Q: The target is a NAT_SF domain containing protein from an uncultured Caudovirales phage: MRLKKIFSFGNILDRETYEQLKDLDYTNPNFKGCGDEFQFNREWWVMLDQGEIVAYCGSIYSKGICIFNRAWVKKDYRGQGIQRRMIKTRLKAASTFCHIAITYTTLDNFPSANNLINCGFRLYLPEYSYGGHDKLYFQKLL

The starting antibody Fv is: VH: QVQLVQSGAEMKKPGASVKVSCKASGYLLYFDLIHWVRQAPGQGLEWMGWILFLDDKTNYAQKFQDWVTMTRDTSINTAYMELRLRSDDTAVYYCARWSLLSDSGAFLDWGQGTLVTVSS VL: DIQMTQSPSFLSASVGDRVTITCRASQGIRKFLAWYQQKPGKAPKLLIYAASKLHRGVPSRFGGSGSGTEFTLTISSLQPEDFATYYCQQIEYPPFTFGPGTKVEIK

A: All structures and binding outcomes here are computer predictions, not measurements.

Q: With each chain numbered sequentially, heavy A106 in CDR-H3 has no stable target contact. Would A106→P tighten or loosen the grip?

A: Tighten it, by prediction, so this becomes the current lead. The proline rests against target C34, and light Y49 meets target K32, though light I91 loses target G33. The ring may add nonpolar contact while stiffening the loop.

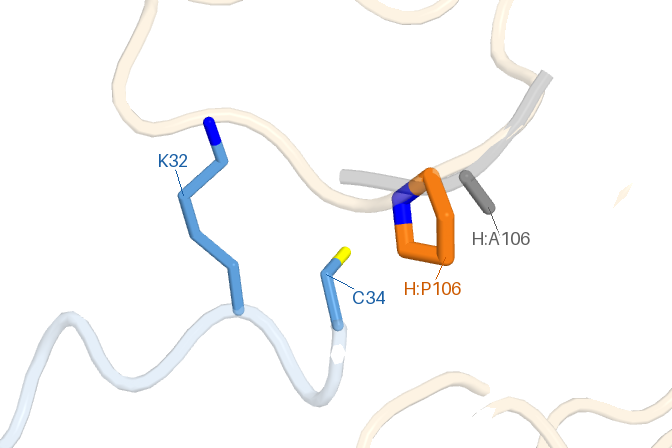
Heavy A106→P, with the old side chain gray, the new one orange and target K32 and C34 blue. Here and below, any dashes link polar atoms that lie close in one sampled model; the text goes by what most predictions agree on, which may be fewer bonds.

Q: Light F32 in CDR-L1 lies against target K22, F31 and G33 through G35. How does F32→W stack up against the current lead?

A: Far behind it on predicted binding. Tryptophan trades target K22 for Y26, and light K53 loses its hydrogen bonds to the target backbone. The larger ring probably shifts the surrounding fit.

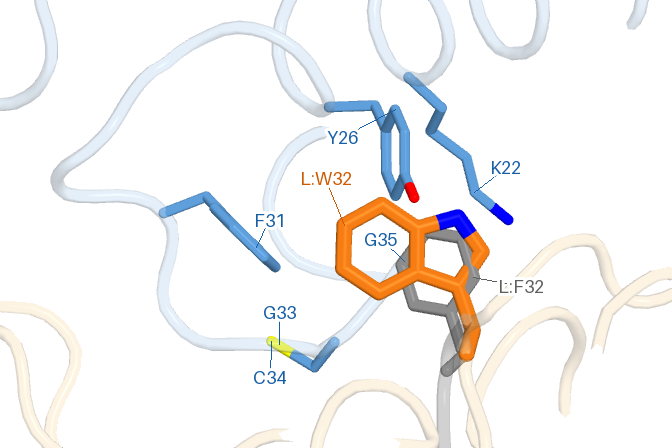
Light F32→W among target K22, Y26, F31 and C34.

Q: Light K53 in CDR-L2 makes those bonds to target P29 and F31. What's the effect of K53→L on binding?

A: Strongly negative, as modelled. Leucine touches target K32, and light E92 and Y93 reach target Y18, but heavy S99, heavy P106 and light A50 lose contacts. Leucine's side chain cannot donate hydrogen bonds, which likely removes an anchor.

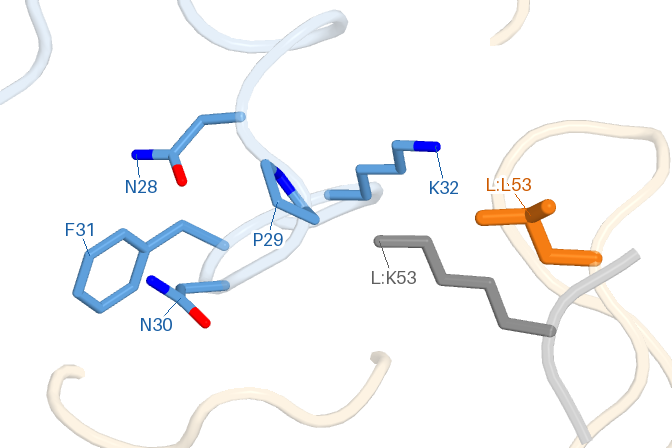
Light K53→L beside target P29, F31 and K32.

Q: Light R30 in CDR-L1 forms salt bridges with target E19 and D23, light A50 in CDR-L2 touches target F31, and heavy D55 in CDR-H2 has no stable partner. How does heavy D55→K/light R30→P/light A50→P change affinity?

A: It is predicted to lower it sharply. No reliable bound arrangement emerges, so new contacts are unknown. Lost salt bridges or loops distorted by proline could be responsible.

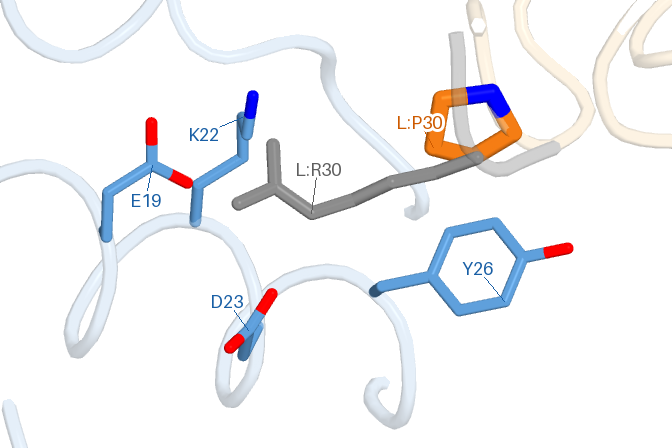
Light R30→P near target E19, K22, D23 and Y26.

Q: Heavy K57 in CDR-H2 touches target G10, heavy P106 touches target C34, and light R30 has its salt bridges. What does heavy K57→E/heavy P106→A/light R30→D do to binding?

A: It greatly weakens predicted binding, again leaving the placement uncertain. Target E19 and D23 would probably repel the aspartate, but the helpful proline is also gone, so no single mutation takes the blame.

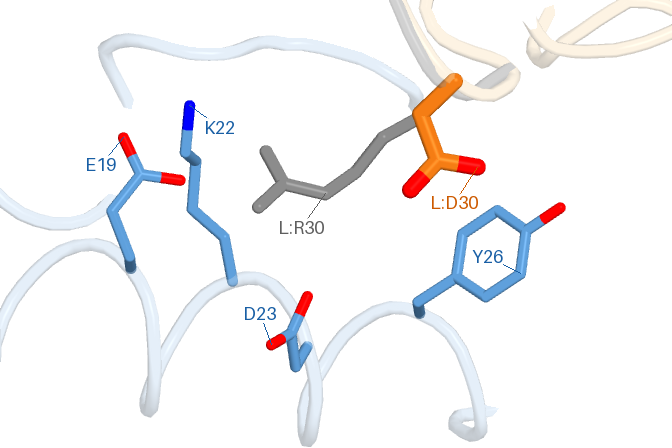
Light R30→D, laid onto the earlier design's pose, near target E19 and D23.

Q: Light F96 in CDR-L3 sits against target D36. Would F96→L tighten or loosen the grip?

A: Loosen it, in the prediction. Leucine finds no lasting contact, and heavy L101 loses its packing against target N69, although light I91 regains target G33. The smaller side chain seems unable to reach target D36.

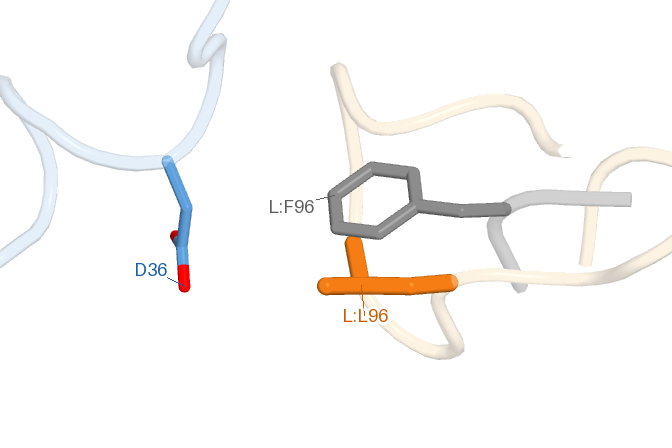
Light F96→L with target D36.

Q: Heavy Y30 in CDR-H1 hydrogen-bonds to target S62, light K53 to the target backbone, and light Y93 in CDR-L3 to target E19. How does heavy Y30→R/light K53→N/light Y93→F compare with the current lead?

A: Behind it on computed binding. Arginine keeps the bond to target S62, but asparagine has no stable partner and phenylalanine only grazes target Y18. The missing light-chain hydrogen bonds are a plausible cause.

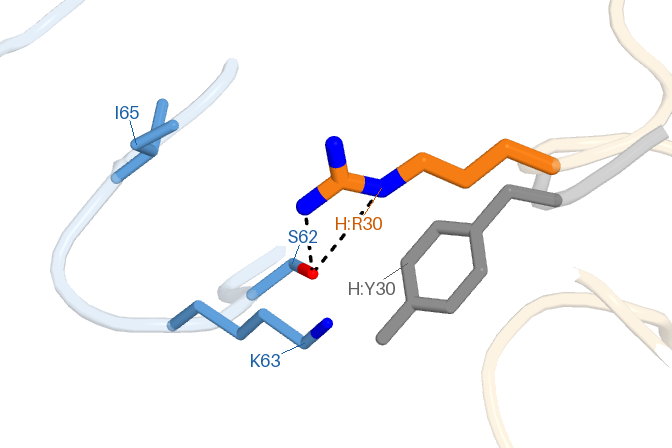
Heavy Y30→R near target S62, K63 and I65.

Q: Light K31 in CDR-L1 leans on target Y26, while light K53 and Y93 make those hydrogen bonds. What's the effect of light K31→M/K53→V/Y93→E?

A: Very negative for predicted binding, with no dependable structure to inspect. Valine cannot replace lysine's bonds, and glutamate may repel target E19, but neither effect is isolated.

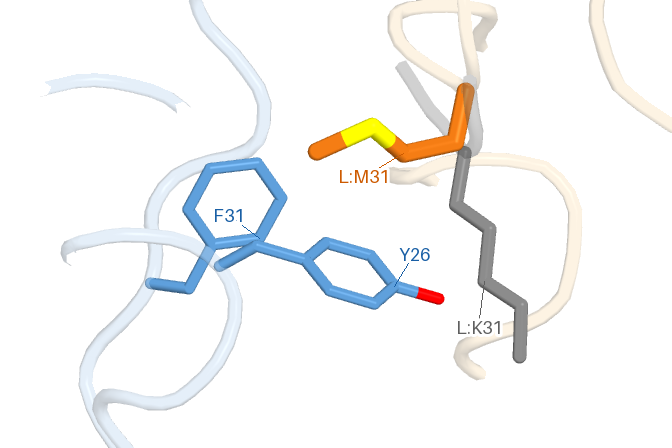
Light K31→M beside target Y26 and F31.

Q: Heavy D55 has no lasting contact in the current lead. How does D55→Y change affinity?

A: The prediction is that it raises it, so this mutation joins heavy P106 in the current lead. Tyrosine lies against target N41 and hydrogen-bonds to the backbone of target Y61, while heavy L101 gains a backbone hydrogen bond with target N69. The longer side chain apparently spans a gap.

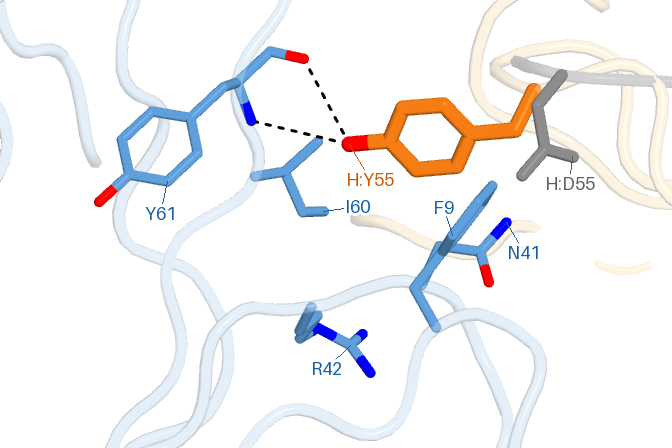
Heavy D55→Y among target F9, N41 and Y61.

Q: Heavy F31 in CDR-H1 touches target I67. Heavy S102 in CDR-H3 touches target G131 and makes a backbone hydrogen bond with target K32. Light Y49, in the framework, brushes target F31 and K32. What does heavy F31→M/heavy S102→V/light Y49→F do?

A: It weakens modelled binding. Methionine moves to target I60, valine keeps the bond but loses target G131, and light F49 changes little. Heavy D103 gains a salt bridge to target R70, perhaps outweighed by heavy L28 and L100 losing their holds on target Y128 and K32, respectively.

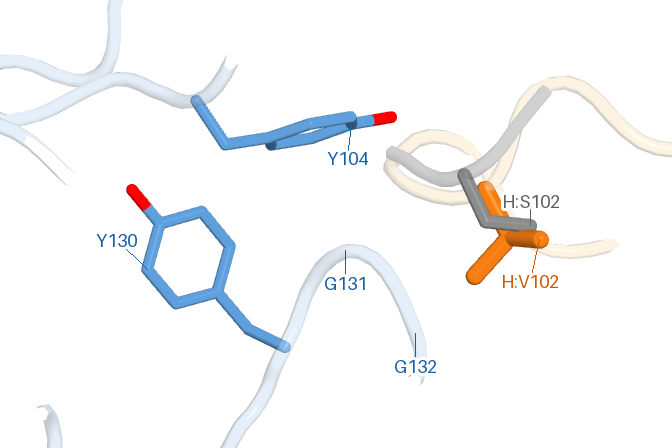
Heavy S102→V near target Y104, Y130 and G131.

Q: Heavy L100 in CDR-H3 nestles against target F40, R42 and I60, light R30 pairs with target E19 and D23, and light P94 in CDR-L3 meets target D36. How does heavy L100→F/light R30→I/light P94→I stack up?

A: Far behind the current lead, by prediction. Heavy F100 loses target I60, light I30 touches only target Y26, and light I94 merely skims target D36. Losing the salt bridges probably contributes, consistent with the other light R30 mutants.

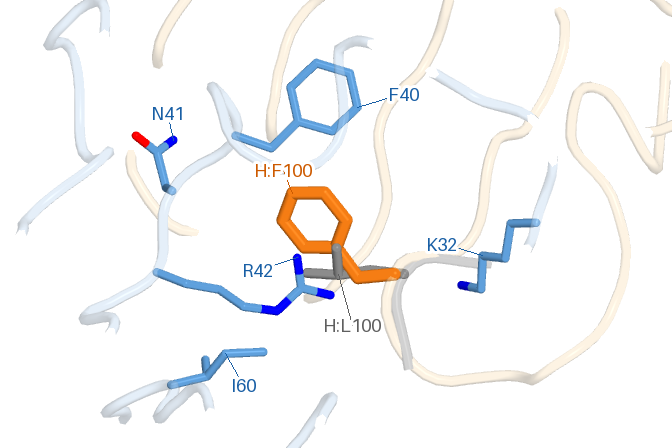
Heavy L100→F among target F40, R42 and I60.

Q: Heavy L54 in CDR-H2 touches target I60, heavy Y55 holds target N41 and Y61, and heavy D103 in CDR-H3 meets target N30 and pairs with target K135. How does heavy L54→W/Y55→F/D103→T change affinity?

A: It is expected to lower it greatly. Tryptophan spreads over target N41, I60 and S62, phenylalanine meets target F9 and N41, and threonine meets target N30 and Y104. The added packing seemingly cannot repay the lost hydrogen bond and salt bridge.

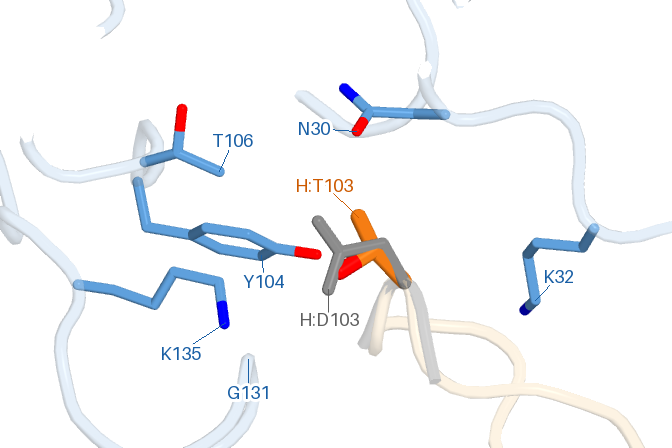
Heavy D103→T near target N30, Y104 and K135.

Q: Heavy W98 in CDR-H3 contacts target K32 and C34. In CDR-L3, light I91 touches target C34 and bonds backbone to backbone with target G35, and light F96 meets target D36. What's the effect of heavy W98→R/light I91→T/light F96→Y?

A: Positive, for predicted binding, and all three enter the current lead. Despite nearby target K32, arginine forms salt bridges with target D36 and E37 and lies along C34 and F40. Threonine keeps the backbone bond and adds a hydrogen bond to the backbone of target G33, while tyrosine hydrogen-bonds to target D36. Polar partners likely suit this acidic stretch, though the credit cannot be divided.

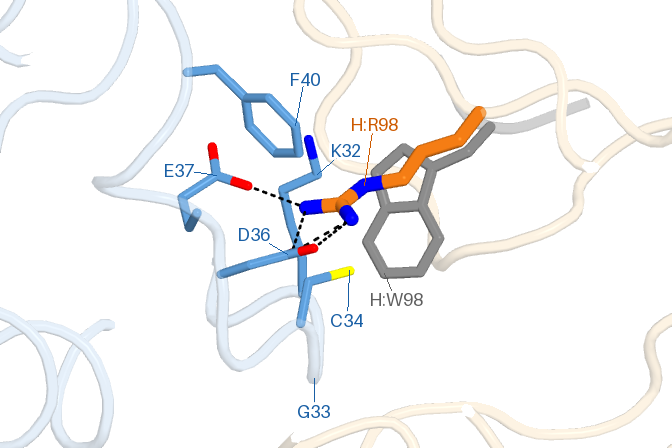
Heavy W98→R among target K32, C34, D36, E37 and F40.

Q: Heavy L100 now touches target F40 and makes a backbone hydrogen bond with target R42. How does L100→Q change affinity?

A: It lowers predicted affinity. Glutamine still touches target F40, but the backbone bond switches to target K32, and heavy L28 loses its bond to target Y128. A nonpolar side chain probably fits better beside that ring.

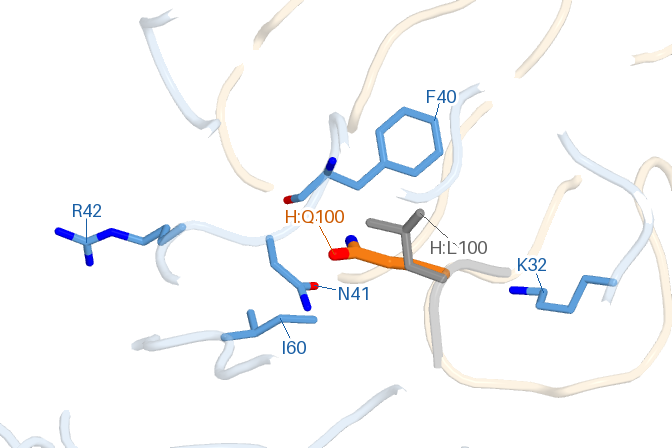
Heavy L100→Q near target K32, F40 and R42.

Q: Which design is best overall?

A: The one carrying heavy D55→Y/W98→R/A106→P and light I91→T/F96→Y. It is predicted to bind far better than the start, with moderate confidence in its interface: VH: QVQLVQSGAEMKKPGASVKVSCKASGYLLYFDLIHWVRQAPGQGLEWMGWILFLYDKTNYAQKFQDWVTMTRDTSINTAYMELRLRSDDTAVYYCARRSLLSDSGPFLDWGQGTLVTVSS VL: DIQMTQSPSFLSASVGDRVTITCRASQGIRKFLAWYQQKPGKAPKLLIYAASKLHRGVPSRFGGSGSGTEFTLTISSLQPEDFATYYCQQTEYPPYTFGPGTKVEIK

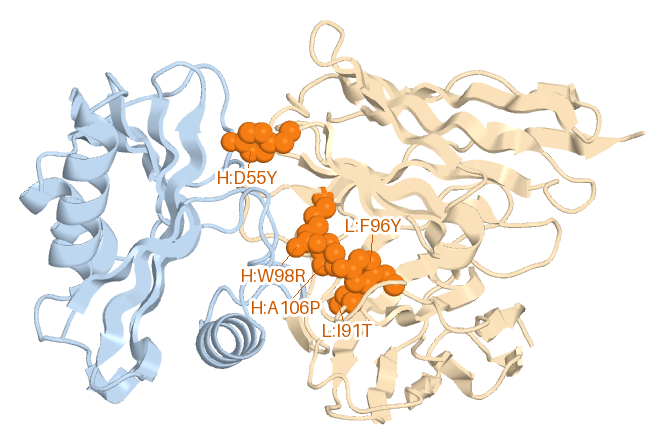
The final complex, with the target pale blue, the binder pale orange and side chains changed from the start as orange spheres.

Q: What does this target want from a binder?

A: The predictions favor a close fit around target P29 through F40: proline at heavy 106, phenylalanine rather than tryptophan at light 32, and lysine at light 53 to bond with the target backbone. They favor heavy R98, light T91 and light Y96 as a set, offering charge and hydrogen bonds around target G33, D36 and E37. Nearby, they prefer leucine at heavy 100 against target F40 and tyrosine at heavy 55 against target F9 and N41.

They discourage leucine at light 53 or 96 and glutamine at heavy 100. Keeping the salt bridges of light R30 and heavy D103 also looks prudent, though that evidence comes only from combined mutations.